# Tuning a minibinder against a transporter-associated domain

The target is a transporter-associated domain-containing protein from Chloroflexota.

Target sequence: MINEHTFQIDGSMRIEEANEEMGLSLPEGDDYETVAGLILSLLGHIPKPNEKLRYRGLKIVITEMKGLKIEKILLTREQQTATIQRVRHETEEEPKGKTTKDQKA

Starting minibinder: MSREDLRILRFVMRKVFRKNGASDEQIEEAIEEFEEMLERVGAKDAREAAREIAKKLYREFGALGRKMGEEIVRKVYEEVRRRQ

Here is the predicted structure of the unmutated complex.
Amino acid sequence: MINEHTFQIDGSMRIEEANEEMGLSLPEGDDYETVAGLILSLLGHIPKPNEKLRYRGLKIVITEMKGLKIEKILLTREQQTATIQRVRHETEEEPKGKTTKDQKA
Amino acid sequence: MSREDLRILRFVMRKVFRKNGASDEQIEEAIEEFEEMLERVGAKDAREAAREIAKKLYREFGALGRKMGEEIVRKVYEEVRRRQ
Repeated sequence: MINEHTFQIDGSMRIEEANEEMGLSLPEGDDYETVAGLILSLLGHIPKPNEKLRYRGLKIVITEMKGLKIEKILLTREQQTATIQRVRHETEEEPKGKTTKDQKA
Repeated sequence: MSREDLRILRFVMRKVFRKNGASDEQIEEAIEEFEEMLERVGAKDAREAAREIAKKLYREFGALGRKMGEEIVRKVYEEVRRRQ
């Protein structure tokens, strides 16, 4: 949506649709059909606006919340970029107390 | 659904959502949405309403939704029993 490495999407976007349109490999699960549902399952808590996590080579920023729902998400592919630069997290990851961890997908 | 039933539901929803990280602003918005849903489905009492809330949470909020929904049902049943 923004460029070939960064996408802003609605949290209500279905996992299958996101995978197809953006070339992602997000897992499909029984407890969720949308990107928001997956993210909530990964986090295990209701996030604050602008909370960040990394998952399978993606940096995910929750850019907008409405109530308990994740409305908008910014996804950045780090797998291709990180391989080239090996630039670590610039400051996008603030809280370490979250259950989210960097993953090498 | 009675005014007392709504009071129990709001009390429990606030406790559970706050425990799971929601801010007061997020909670208030969520309560409005849940109450609108409960009116549409016609929930008749606090216990039925809690089950409807849990169903929506389970469907839309992943594993976190299941955790919160189970807690809401349990706490609502406890509050209703306490009043008897």

All structures here are modeled, and every effect on binding is predicted rather than measured.

## The helices facing target residues I46 and L68

Q26F, in the binder's helix 2, is computed to be unfavorable. The glutamine hydrogen-bonds to the backbone of target P47 and G67. Phenylalanine lies against target P49, M65, K66 and G67 but cannot make those bonds, and the broader contact apparently does not compensate.

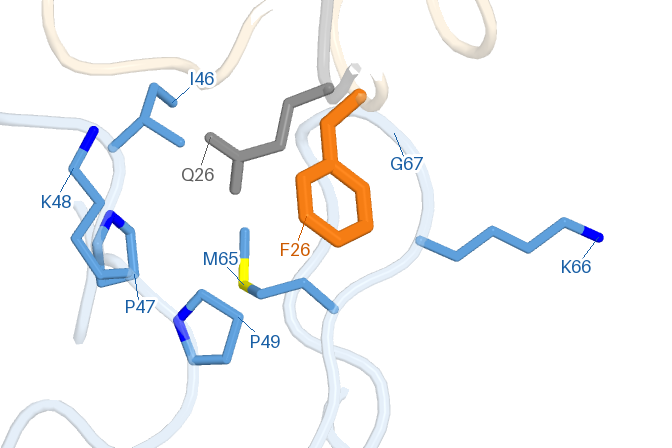
Q26F, with the old side chain in gray, the new one in orange, and target residues including P47, P49 and G67 in blue. The close-ups each come from a single predicted structure, whose polar contacts are dashed; the description keeps to bonds found in a majority of the models.

F17K+R59Q+E60M+F61I, also made from the starting design, is predicted to be highly damaging. It removes two aromatic rings: F17 in helix 1 rests on target L68, and F61 in helix 3 on target L40, L68 and K69. Binder R59 and E60 only graze the target. The mutant cannot be placed reliably, so the cause is uncertain, though a lysine seems a poor partner for a leucine.

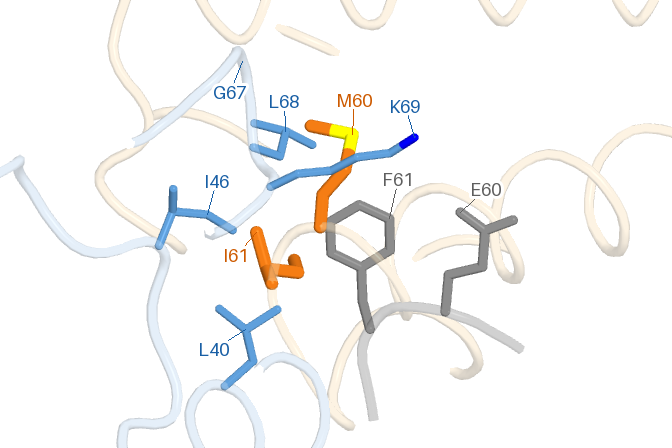
F61I and E60M, laid onto the earlier design's pose, near target L40, L68 and K69.

For Q26I+Y58F+L64M+M68L, the predicted effect is strongly deleterious. Isoleucine cannot supply Q26's hydrogen bonds, and helix 4 changes shape where L64 covers target L40, G44, H45 and I46 and M68 meets I46. Binder Y58 only brushes target D31. With no trustworthy model of this complex, the blame cannot be divided.

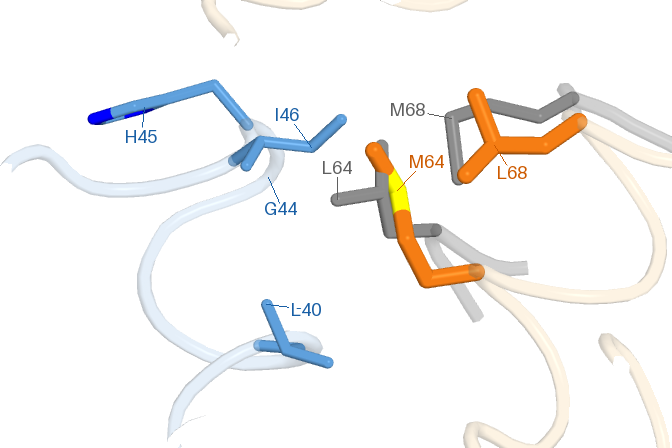
L64M and M68L beside target L40, G44, H45 and I46.

Q26R+E29R+A30L+E60D is computed to be very unfavorable. In the starting helix 2, Q26 and E29 hydrogen-bond to the backbone of target G67, while A30 sits against target L68. Binder E60 makes little contact. Two arginines and a leucine may be too bulky for this close approach, but no reliable arrangement emerges to show it.

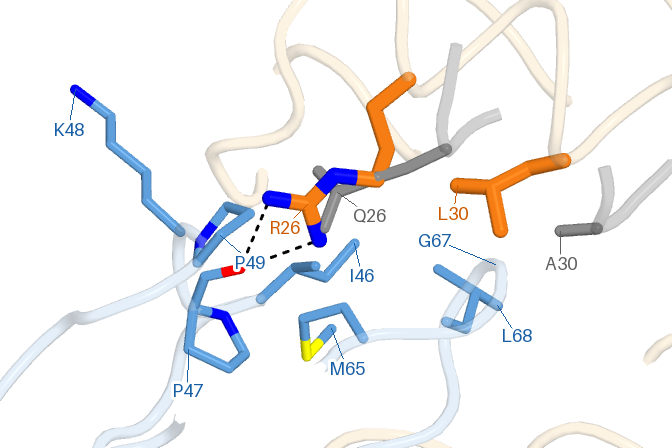
Q26R and A30L near target P47, G67 and L68.

The mutant A22R+K56E+Y58E+L64Y is predicted to be severely damaging. K56E removes a positive charge near target K69, which looks sensible, but Y58E puts an acid near target D31. Binder A22, in the loop after helix 1, and L64 both touch target I46, and both grow larger. Repulsion and crowding are plausible, although the mutant's placement is too uncertain to tell.

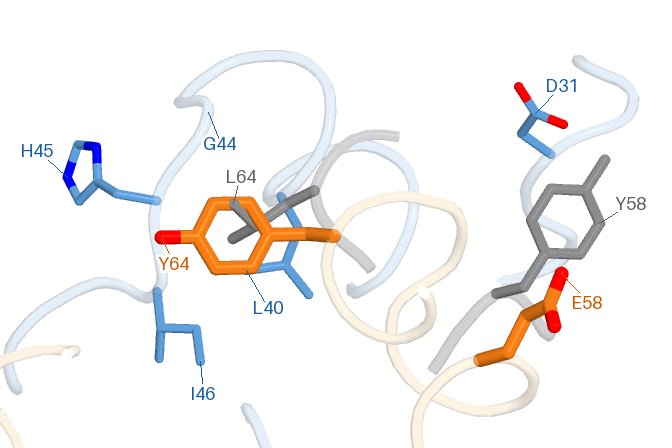
L64Y and Y58E with target D31, L40 and I46.

Pairing F17Y+A22V is predicted to be deleterious. The tyrosine keeps the contact with target L68, and the valine reaches L68 as well as I46. Elsewhere, binder N20 and A63 lose their hydrogen bonds to target I46 and S41, and binder R66 loses its salt bridge to target D31. Added bulk may be nudging the binder out of position.

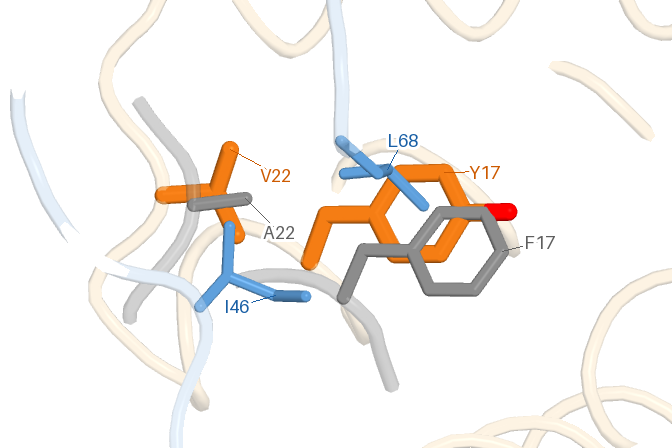
A22V and F17Y against target I46 and L68.

## The end of helix 3 and the first loop

F61N is computed to be favorable and is carried forward. The phenylalanine leans on target L40, L68 and K69, whereas asparagine keeps the L40 contact and hydrogen-bonds to the backbone of L68. Binder E60 now meets target K69, and A63 settles onto target D31 with a backbone-to-backbone hydrogen bond, although Q26 loses its bond to target G67. The smaller polar residue probably lets this region sit closer.

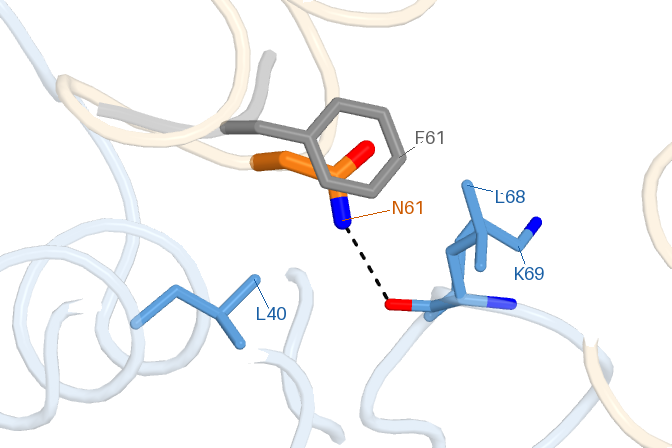
F61N beside target L40, L68 and K69.

Adding N20Y+G21R, where helix 1 runs into the loop, is predicted to be beneficial, and both mutations stay. Position 20 keeps its backbone hydrogen bond with target I46, which needs no particular side chain. G21 offers a backbone hydrogen bond to target K48, while arginine has a long side chain to lay against target H45. Binder E29 and Y58 gain contacts with target K66 and D31 respectively, and L64 leaves target I46. The added packing may explain the gain, but neither mutation is tested alone.

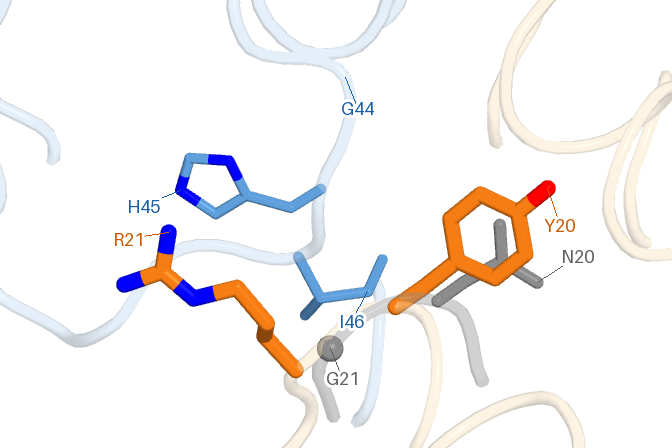
N20Y and G21R near target G44, H45 and I46.

## Around the target's turn from K66 to K69

R7E+E33M+E60D+A63G is predicted to be advantageous and becomes the best design so far. In helix 2, position 33 trades a salt bridge with target K69 for packing against K66, whose long hydrocarbon stem can suit methionine. Binder D60 still touches target K69, G63 keeps the backbone bond to target D31 without alanine's packing, and position 7 has no lasting contact either way. The contacts do not single out a cause.

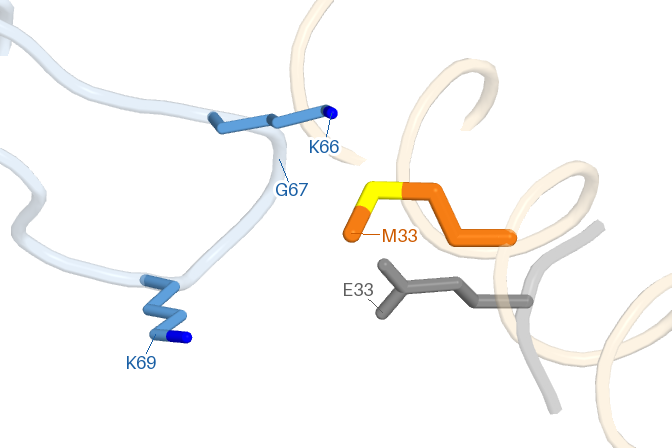
E33M with target K66, G67 and K69.

F17I+A30S is predicted to be neutral and is not kept. Both positions touch target L68 before and after. That leucine seems to accept an aliphatic partner in place of a ring, and serine is nearly as small as alanine.

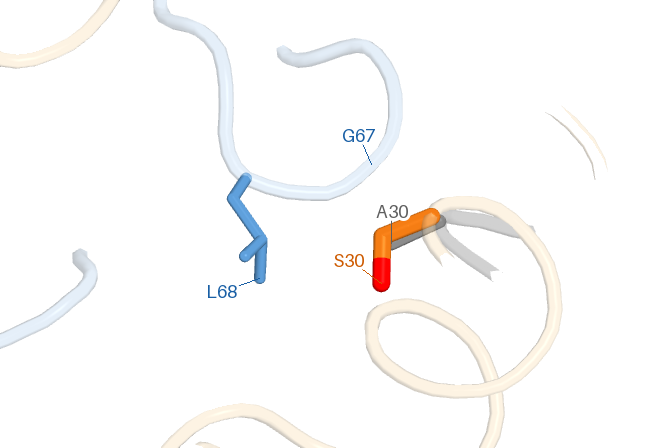
A30S beside target G67 and L68.

With M33E+R59Q, the change is predicted to be tolerated, and the best design so far stands. Position 33 gives up target K66 and regains its salt bridge to K69, but the binder's like-charged K56 also comes near K69. Position 59 makes no steady contact in either form. This near tie cautions against crediting methionine alone for the earlier gain.

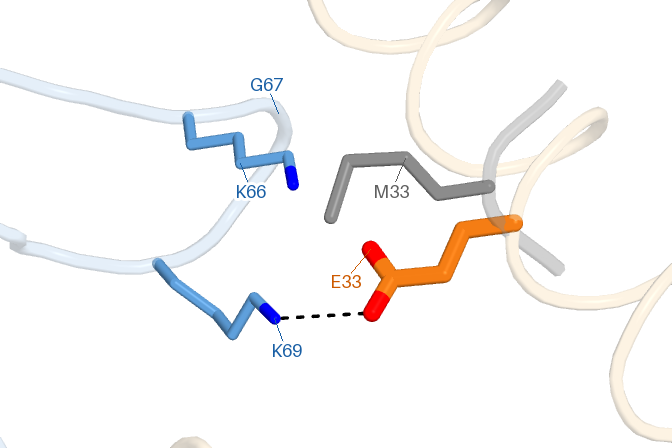
M33E near target K66, G67 and K69.

On its own, F17Y is computed to be neutral, so phenylalanine stays. Either ring rests on target L68. This points toward A22V as the trouble in F17Y+A22V, though the surrounding design has since changed.

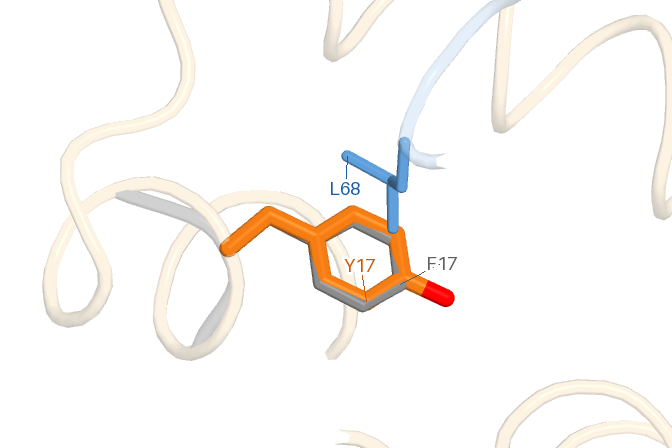
F17Y against target L68.

In helix 4, M68Q is predicted to be tolerated but is not adopted. Methionine packs against target I46, while glutamine only skims I46 and L68. The hydrogen bond from binder N61 to the target's L68 backbone, which comes and goes between models, reappears and may offset the loss.

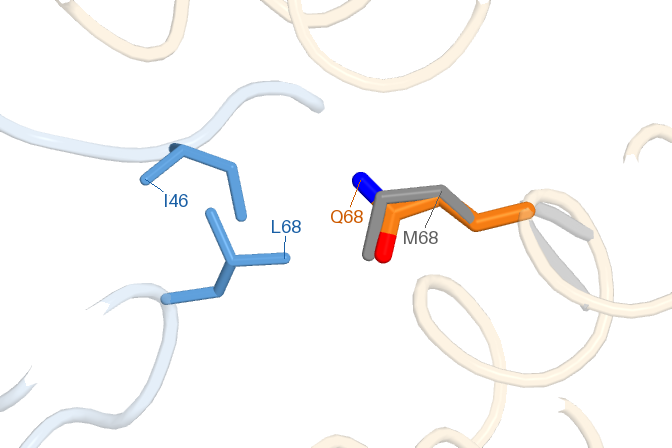
M68Q near target I46 and L68.

## The first loop and helix 2 along target I46, G67 and L68

Y20Q+A22D+E29K+G63K is computed to be strongly unfavorable. Position 20 still touches target I46 but loses its backbone bond, and D22 leaves I46, as might be expected of a charge beside a hydrophobic side chain. K29 stays against target G67 but loses both the hydrogen bond there and the K66 contact. K63 keeps the bond to target D31. Binder R21 shifts from target H45 to I46 and L68, Q26 moves its bond from target P47 to G67, and L64 leaves target L40, suggesting that the whole interface slips.

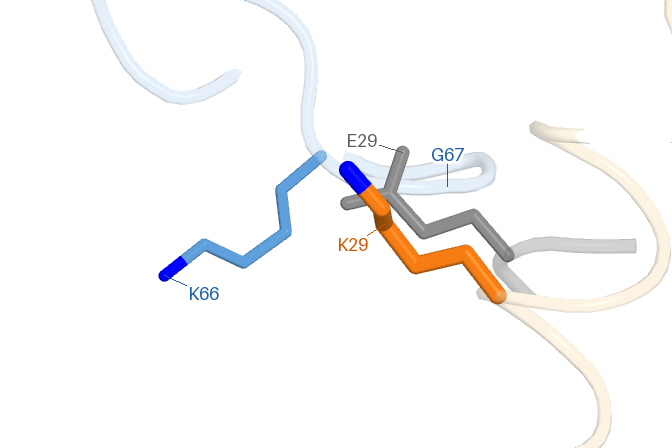
E29K beside target K66 and G67.

The predicted effect of A22M+E29K is highly deleterious. Methionine extends beyond target I46 to L68, while K29 retains none of the glutamate's contacts with target K66 and G67. Binder F17 and M33 also come away from target L68 and K66. A lysine may be repelled by this lysine-flanked turn, and a larger residue 22 may act as a wedge.

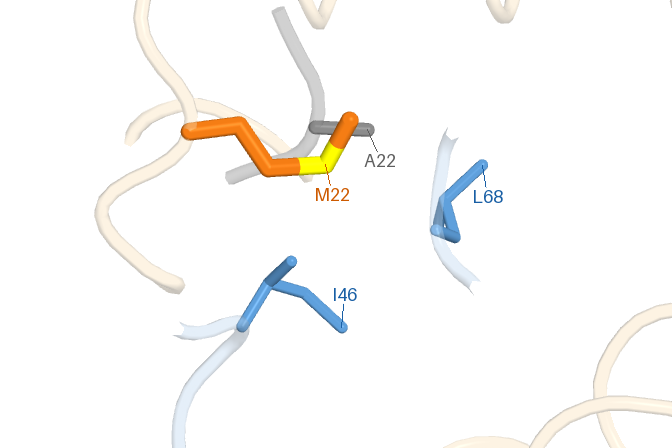
A22M with target I46 and L68.

A30L+R66G is predicted to be very damaging. Glycine removes helix 4's salt bridge to target D31 and may loosen the helix. Leucine touches target G67 as well as L68, but binder F17 moves from L68 to target I46, and E29 and M33 lose target K66. Crowding, the missing charge pair or both could be responsible.

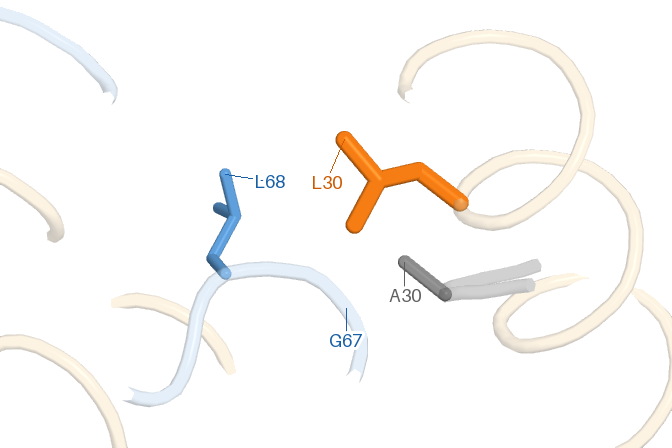
A30L against target G67 and L68.

## The binder's loops and the helices leading into them

Combining E29G+A30M+D60N+G62R is computed to be highly unfavorable. G62, in the loop after helix 3, hardly reaches target D31, whereas arginine packs there, hydrogen-bonds to the target's D30 backbone and forms a salt bridge with the target's E33. However, G29 loses its hold on target K66 and G67, M30 spreads onto G67, and N60 moves from target K69 to L68. Binder F17, M33 and R66 lose their usual partners too. The new contacts apparently cannot repay these losses.

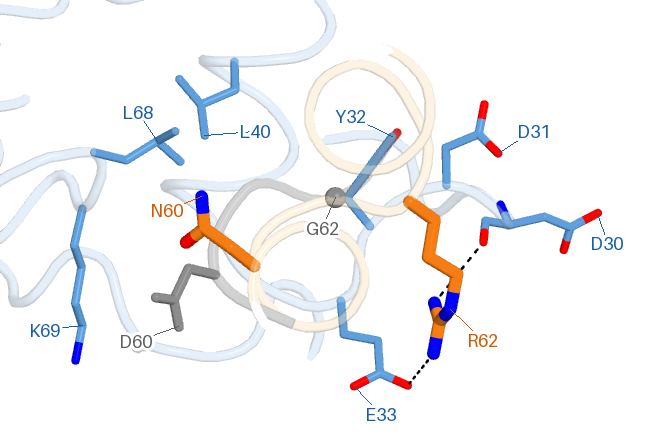
G62R and D60N, with the old binder laid onto the new pose, near target D30, D31, E33, L68 and K69.

F17H+A22H is predicted to be strongly deleterious. H17 scarcely reaches target L68, where phenylalanine packs, while H22 touches both I46 and L68. Binder Y20 loses its backbone bond to target I46, and R21 leaves target H45. Once again, a larger residue 22 accompanies disrupted contacts, though the more polar residue 17 may contribute.

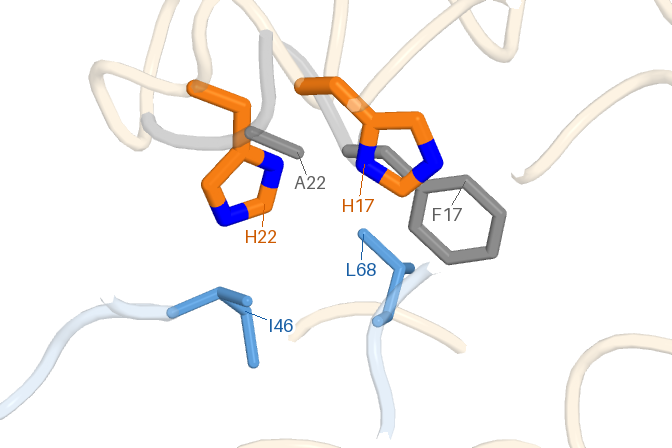
A22H and F17H beside target I46 and L68.

D60E+N61F, which restores two starting residues, is computed to be unfavorable. The ring again covers target L40, L68 and K69, and binder Q26 regains its bond to target G67. But E60 has no lasting contact where D60 touches target K69, and M33 loses target K66. This agrees with the earlier preference for asparagine at position 61.

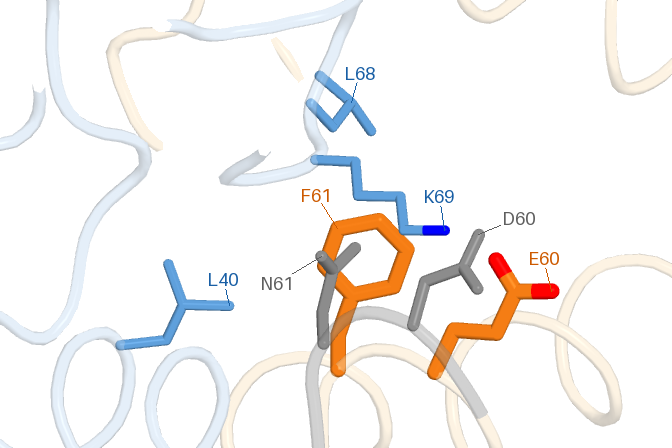
N61F and D60E near target L40, L68 and K69.

## The whole interface

The best design overall carries R7E+N20Y+G21R+E33M+E60D+F61N+A63G. It is computed to be far more favorable than the start, and its interface is modeled with confidence.

Final sequence: MSREDLEILRFVMRKVFRKYRASDEQIEEAIEMFEEMLERVGAKDAREAAREIAKKLYRDNGGLGRKMGEEIVRKVYEEVRRRQ

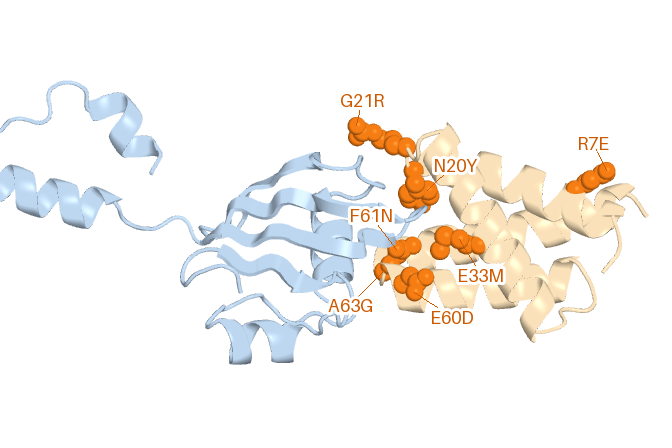
The final complex, with the target in pale blue, the binder in pale orange, and side chains that differ from the start as orange spheres.

The predictions favor a binder that covers target L40, I46 and L68 while staying close enough to hydrogen-bond to the target's backbone. Binder F17, L64 and M68 supply hydrophobic cover, with room for tyrosine or isoleucine at 17 and glutamine at 68. The side chains of Q26 and E29 bond to the backbone of target P47 and G67, and the backbones of Y20 and G63 pair with target I46 and D31. At 61, small polar asparagine is preferred to phenylalanine. Arginines at 21 and 66 suit target H45 and D31, and position 33 accepts methionine or glutamate.

The predictions also favor keeping binder positions 22 and 30 small, with alanine at 22 and alanine or serine at 30. They argue against a ring at 26, a positive charge at 29, and lysine or histidine at 17, although of these warnings only the one at 26 rests on a single mutation. On this surface, extra bulk that costs existing hydrogen bonds is generally predicted to be a poor trade.